Shaping an antibody Fv against a Treponema helix-turn-helix protein

The binder covers two neighbouring stretches of a DNA-binding helix-turn-helix protein from Treponema phagedenis. One is a charged helix running into a loop; the other offers a glutamine, a tyrosine and a proline. All structures and binding effects here are computed, not measured.

Target sequence, possibly a single domain: MSDEFYNFSEILAKNLKRLRRRENISQMELALRANLSTTFINSIENQQRWVSPSTLSKLAKSLQAYPHELFLSDDAPQNTFTGNSEHQHMITELRDILEKYT

Starting heavy and light variable domains: VH: QVQLVQSGAEVKKPGSSVKVSCKTSGGTFSSYPINWVRQAPGQGPEWMGRVNAFWDIINYAQKFQGRITITADKSTSTAYMELSSLTSEDTAIYYCARQDVYGYVTGLAYWGQGTLVTVSS VL: QSVLTQPPSASGTPGQRVTISCSGSSSNIGSRDVNWYQHLPGTAPKLLMSSNDERASGVPARFSGSKSGTSASLAISGLRSEDEADYYCASNDSSLDGAVFGGGTKLTVL

Numbering is sequential along each chain. Binder residues are marked heavy or light, and all others belong to the target. Each mutant is compared with the baseline, the best design so far.

1. The first swap is heavy R50Q: predicted binding worsens. The arginine, in CDR-H2, forms a salt bridge with target E23, despite lying near the like-charged R33. With glutamine, no reliable binding mode emerges, suggesting that the bridge outweighs the repulsion.

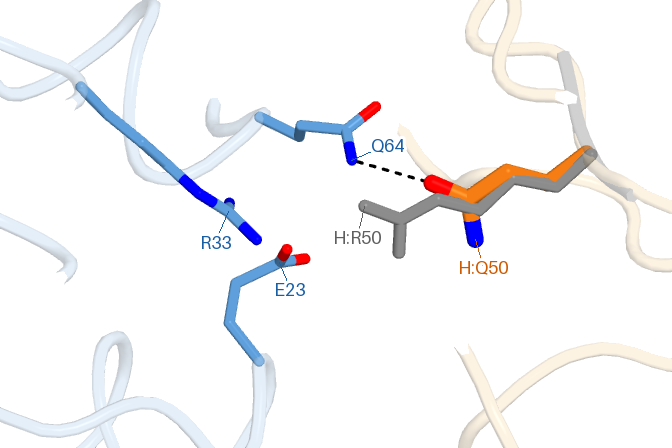
Heavy R50Q with target E23, R33 and Q64; close-ups show old side chains in gray, new ones in orange and target residues in blue. These views use one predicted model apiece and draw its polar contacts as dashes; the text counts only contacts that most of the models share.

2. Engineered into the baseline, heavy S31G tightens predicted binding. The CDR-H1 serine rests against target Y66, whereas glycine hydrogen-bonds to it through the backbone, and heavy Y32 joins the contact. Removing the side chain probably lets the loop settle closer. This swap is kept.

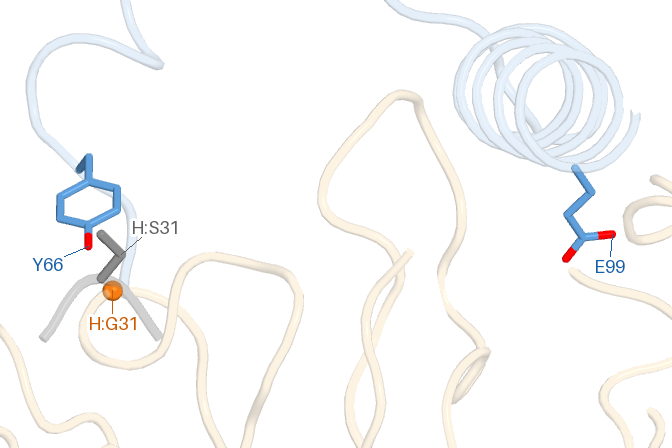
Heavy S31G with target Y66 and E99.

3. Heavy W55Q is a large predicted loss for binding. This CDR-H2 tryptophan lies across target A60, K61, Q64 and P67 and hydrogen-bonds to the A65 backbone. The mutant cannot be placed with confidence, probably because glutamine can supply a hydrogen bond but not that broad, flat surface.

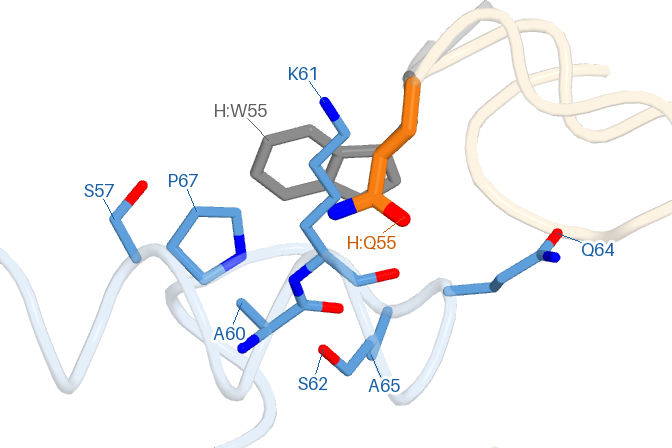
Heavy W55Q, overlaid on the earlier pose, with target A60, K61, Q64, A65 and P67.

4. With light S51Y, predicted binding holds. In CDR-L2, serine only grazes target R21, while tyrosine lies against it. However, heavy Q99 loses its hydrogen bond to R22, and heavy Y104 and heavy T106 lose contact with R18 and R21, respectively. Gain and losses seem to cancel, and the baseline stands.

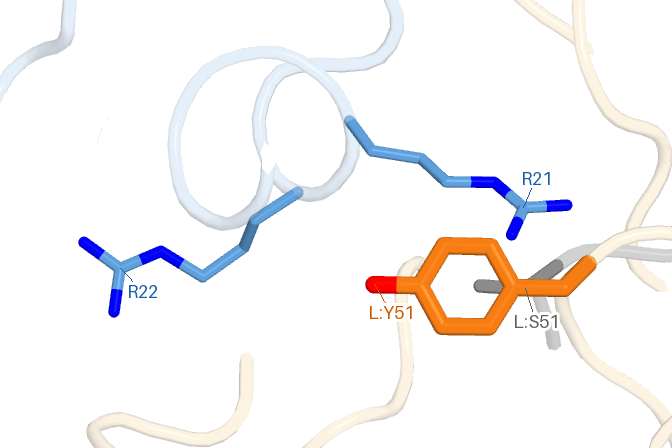
Light S51Y with target R21 and R22.

5. Introduced into the baseline, light E54I preserves predicted binding. The CDR-L2 glutamate, salt-bridged to target R21 in the starting design, by now only brushes R21 and N79. Isoleucine makes no lasting contact, and the binder repositions. The charge appears dispensable, but the swap is not adopted.

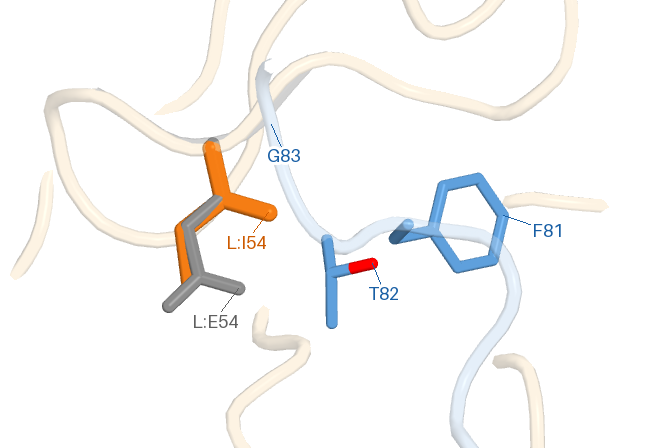
Light E54I with target F81, T82 and G83, the old binder overlaid on the new pose.

6. Light R32N is a severe loss for predicted binding. The CDR-L1 arginine hydrogen-bonds to the target N24 backbone, lies along N24 and I25, and pairs with E29. Asparagine yields no trustworthy pose; being short and neutral, it presumably cannot span the loop and engage the acid.

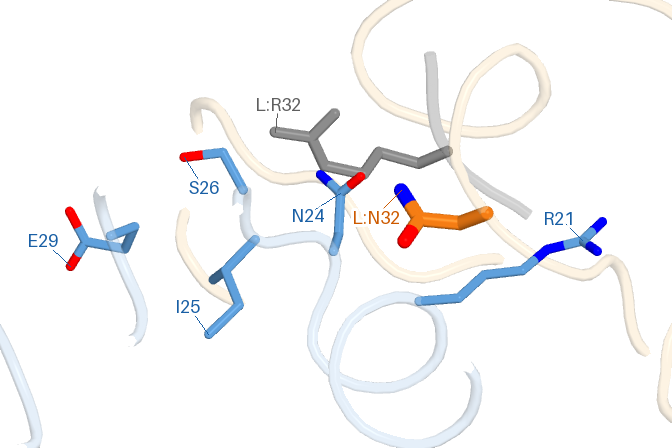
Light R32N with target N24, I25 and E29.

7. For heavy F54L, predicted binding worsens. The CDR-H2 phenylalanine covers target Y66 and P67, but leucine retains only Y66. The binder moves, and heavy W55 also leaves P67. Aromatic rings stack well against proline, so hydrophobicity alone is probably insufficient here.

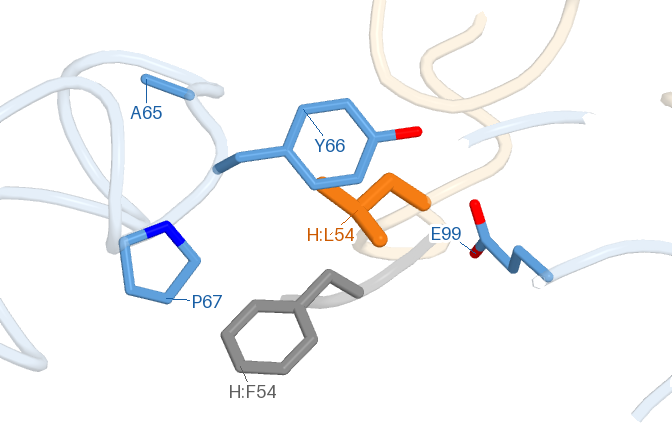
Heavy F54L with target Y66 and P67.

8. Built into the baseline, heavy Q99H tightens predicted binding. In CDR-H3, glutamine's hydrogen bond to the target R22 backbone gives way to histidine resting against R22, and the binder adjusts its position. A ring may suit the arginine, though the contacts do not clearly explain the gain. The swap is carried forward.

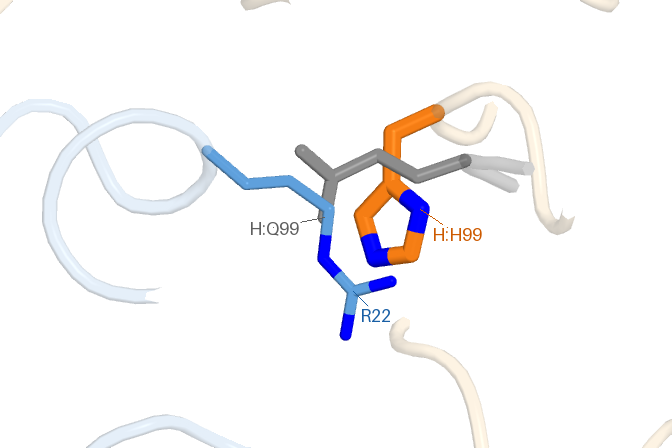
Heavy Q99H with target R22.

9. Heavy Y32M + I57T + Y102G + V105W is a predicted loss. Heavy position 32 leaves target Y66 and E69 for R22. Heavy 57 trades packing against K61 and Q64 for a hydrogen bond to Q64, while heavy N59 loses its own. Heavy 102 gives up its hydrogen bond and packing with Q88 for glancing contacts, and heavy 105 still just skims R22. Lost packing is a plausible cause, but no single swap can be blamed.

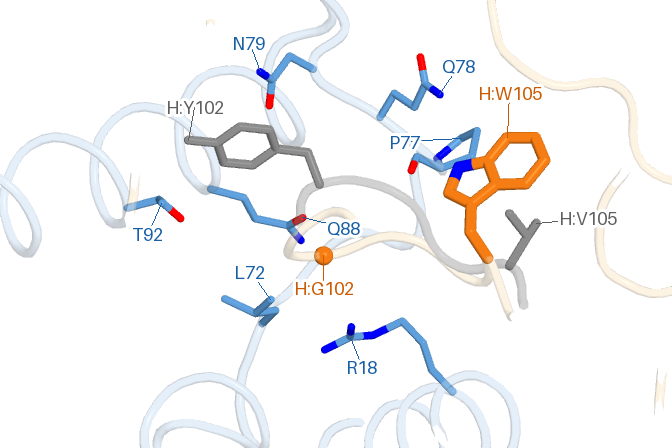
Heavy Y102G + V105W with target R18, L72 and Q88.

10. Next comes heavy F54V + heavy Y102R + light S51K + light S57N: predicted binding worsens sharply, with no dependable pose. The rings contacting target Y66, P67 and Q88 are gone, and lysine replaces a serine near the positive R21; light S57 had no stable contact to lose. Mutant 7 makes heavy F54V a suspect, without isolating it.

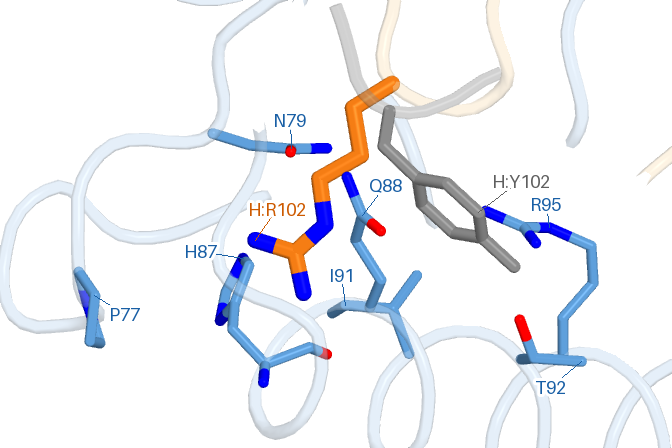
Heavy Y102R, overlaid on the earlier pose, with target H87, Q88 and I91.

11. Placed in the baseline, heavy Y104F preserves predicted binding. Either ring sits against target R18 from CDR-H3, so the hydroxyl appears to add little. Tyrosine stays.

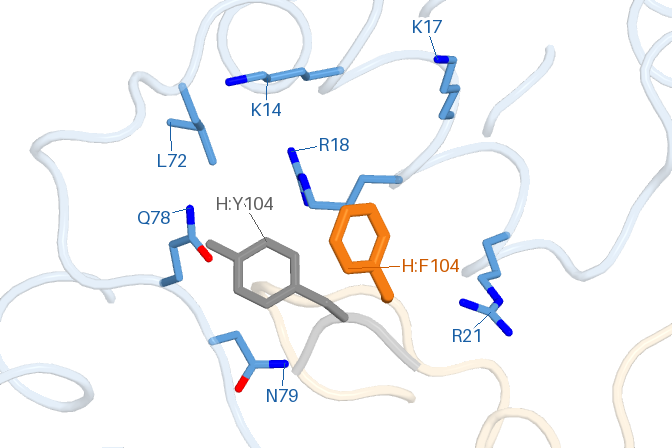
Heavy Y104F with target K14, R18 and R21.

12. Heavy A109V is predicted to be binding-neutral. Neither side chain at this CDR-H3 position touches the target consistently, so the added bulk has no evident partner. The baseline is unchanged.

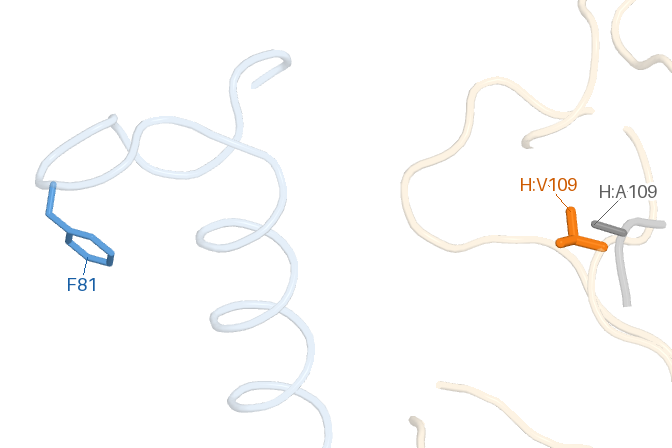
Heavy A109V with target F81.

13. With light R55H, predicted binding holds. This CDR-L2 position makes no persistent target contact as either residue, which probably explains why its charge matters little. Arginine remains.

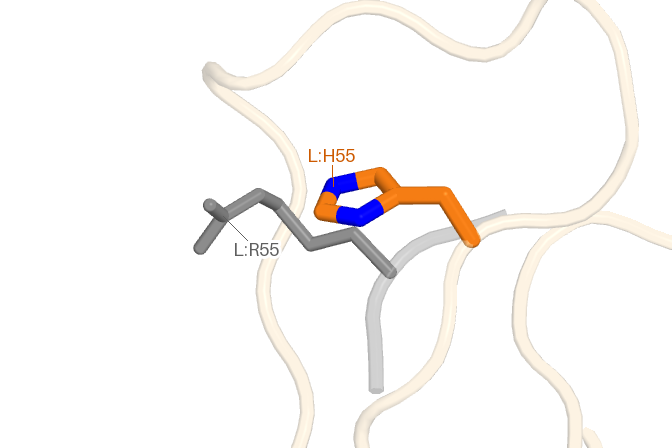
Light R55H, with no target residue near enough to draw.

14. Engineered together into the baseline, heavy V101N + heavy G103P + heavy T106V + light D33Y tighten predicted binding. Heavy 101 goes from brushing target R22 and E69 to a backbone hydrogen bond with R22. Heavy 103, once marginal at R18, now nestles against R18 and L72, and heavy 106 extends its contact from R21 to N24. In CDR-L1, light 33 exchanges its R21 salt bridge for packing against R21 and N24, keeping its backbone hydrogen bond to N24. As the binder reseats, heavy Y104 gains a hydrogen bond to R18 and heavy Y32 leaves E69. A closer fit along the helix, perhaps with proline stiffening CDR-H3, may explain the gain. All four swaps are kept and share the credit.

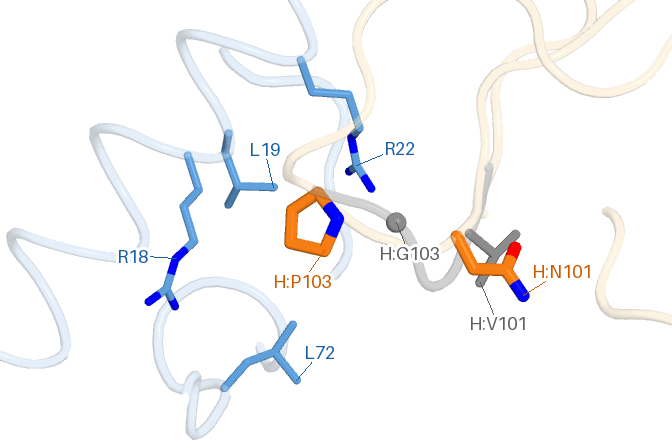
Heavy V101N + G103P with target R18, L19, R22 and L72, the old binder overlaid on the new pose.

15. Heavy P103Y is a loss for predicted binding. Proline fits against target R18 and L72, whereas tyrosine meets T80 instead. The binder is displaced, and heavy Y104 loses its hydrogen bond to R18. The site seems to prefer a compact residue, or the backbone shape that proline imposes.

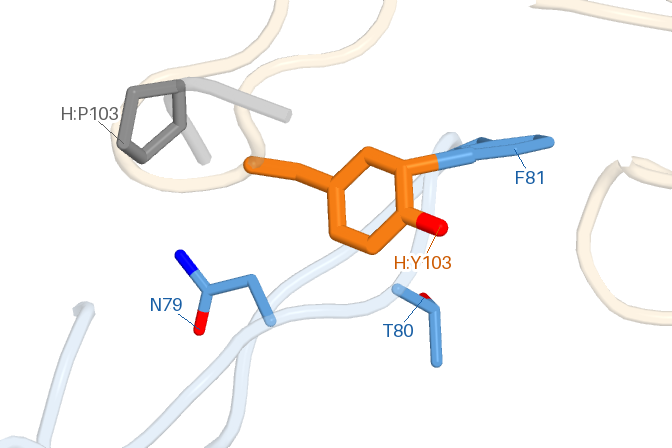
Heavy P103Y with target N79, T80 and F81, the old binder overlaid on the new pose.

16. Heavy Y104F returns on the newer baseline: predicted binding holds. The hydrogen bond to target R18 disappears, but the ring contact survives. In an altered pose, heavy F104 forms a backbone hydrogen bond to R21 and heavy P103 reaches L19, which may compensate. Tyrosine is retained.

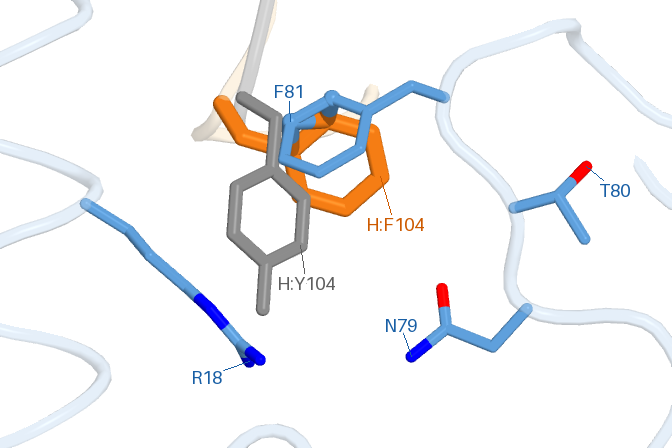
Heavy Y104F with target R18, N79, T80 and F81, the old binder overlaid on the new pose.

The best design is mutant 14, carrying heavy S31G + Q99H + V101N + G103P + T106V and light D33Y. It is predicted to bind far better than the starting design, and its modelled interface is moderately confident.

Final sequence: VH: QVQLVQSGAEVKKPGSSVKVSCKTSGGTFSGYPINWVRQAPGQGPEWMGRVNAFWDIINYAQKFQGRITITADKSTSTAYMELSSLTSEDTAIYYCARHDNYPYVVGLAYWGQGTLVTVSS VL: QSVLTQPPSASGTPGQRVTISCSGSSSNIGSRYVNWYQHLPGTAPKLLMSSNDERASGVPARFSGSKSGTSASLAISGLRSEDEADYYCASNDSSLDGAVFGGGTKLTVL

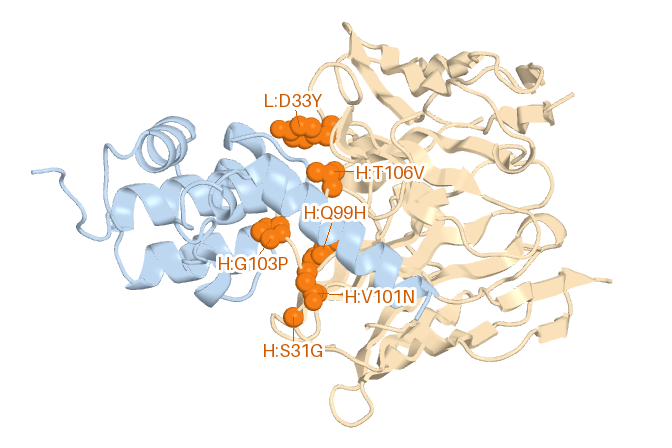
The final complex, with the target pale blue, the binder pale orange and side chains that differ from the start as orange spheres.

What does this target want? Over its A60 to P67 stretch, the predictions favor aromatic cover from heavy F54 and heavy W55, with glycine at heavy 31 offering its backbone to Y66. Target E23 and E29 call for long, positive partners, supplied by heavy R50 and light R32.

Along the arginine-rich helix, the predictions favor close packing: histidine at heavy 99 against R22, proline at heavy 103 against R18 and L72, and tyrosine or phenylalanine at heavy 104. Heavy N101, heavy V106 and light Y33 are supported only as part of a group, though that group suggests a salt bridge to R21 is not essential.

The predictions discourage shrinking the CDR-H2 aromatics, neutralizing either salt-bridging arginine, or putting a bulky ring at heavy 103. Single swaps at the fringe, at light 51, 54 and 55 or heavy 109, bring no predicted benefit.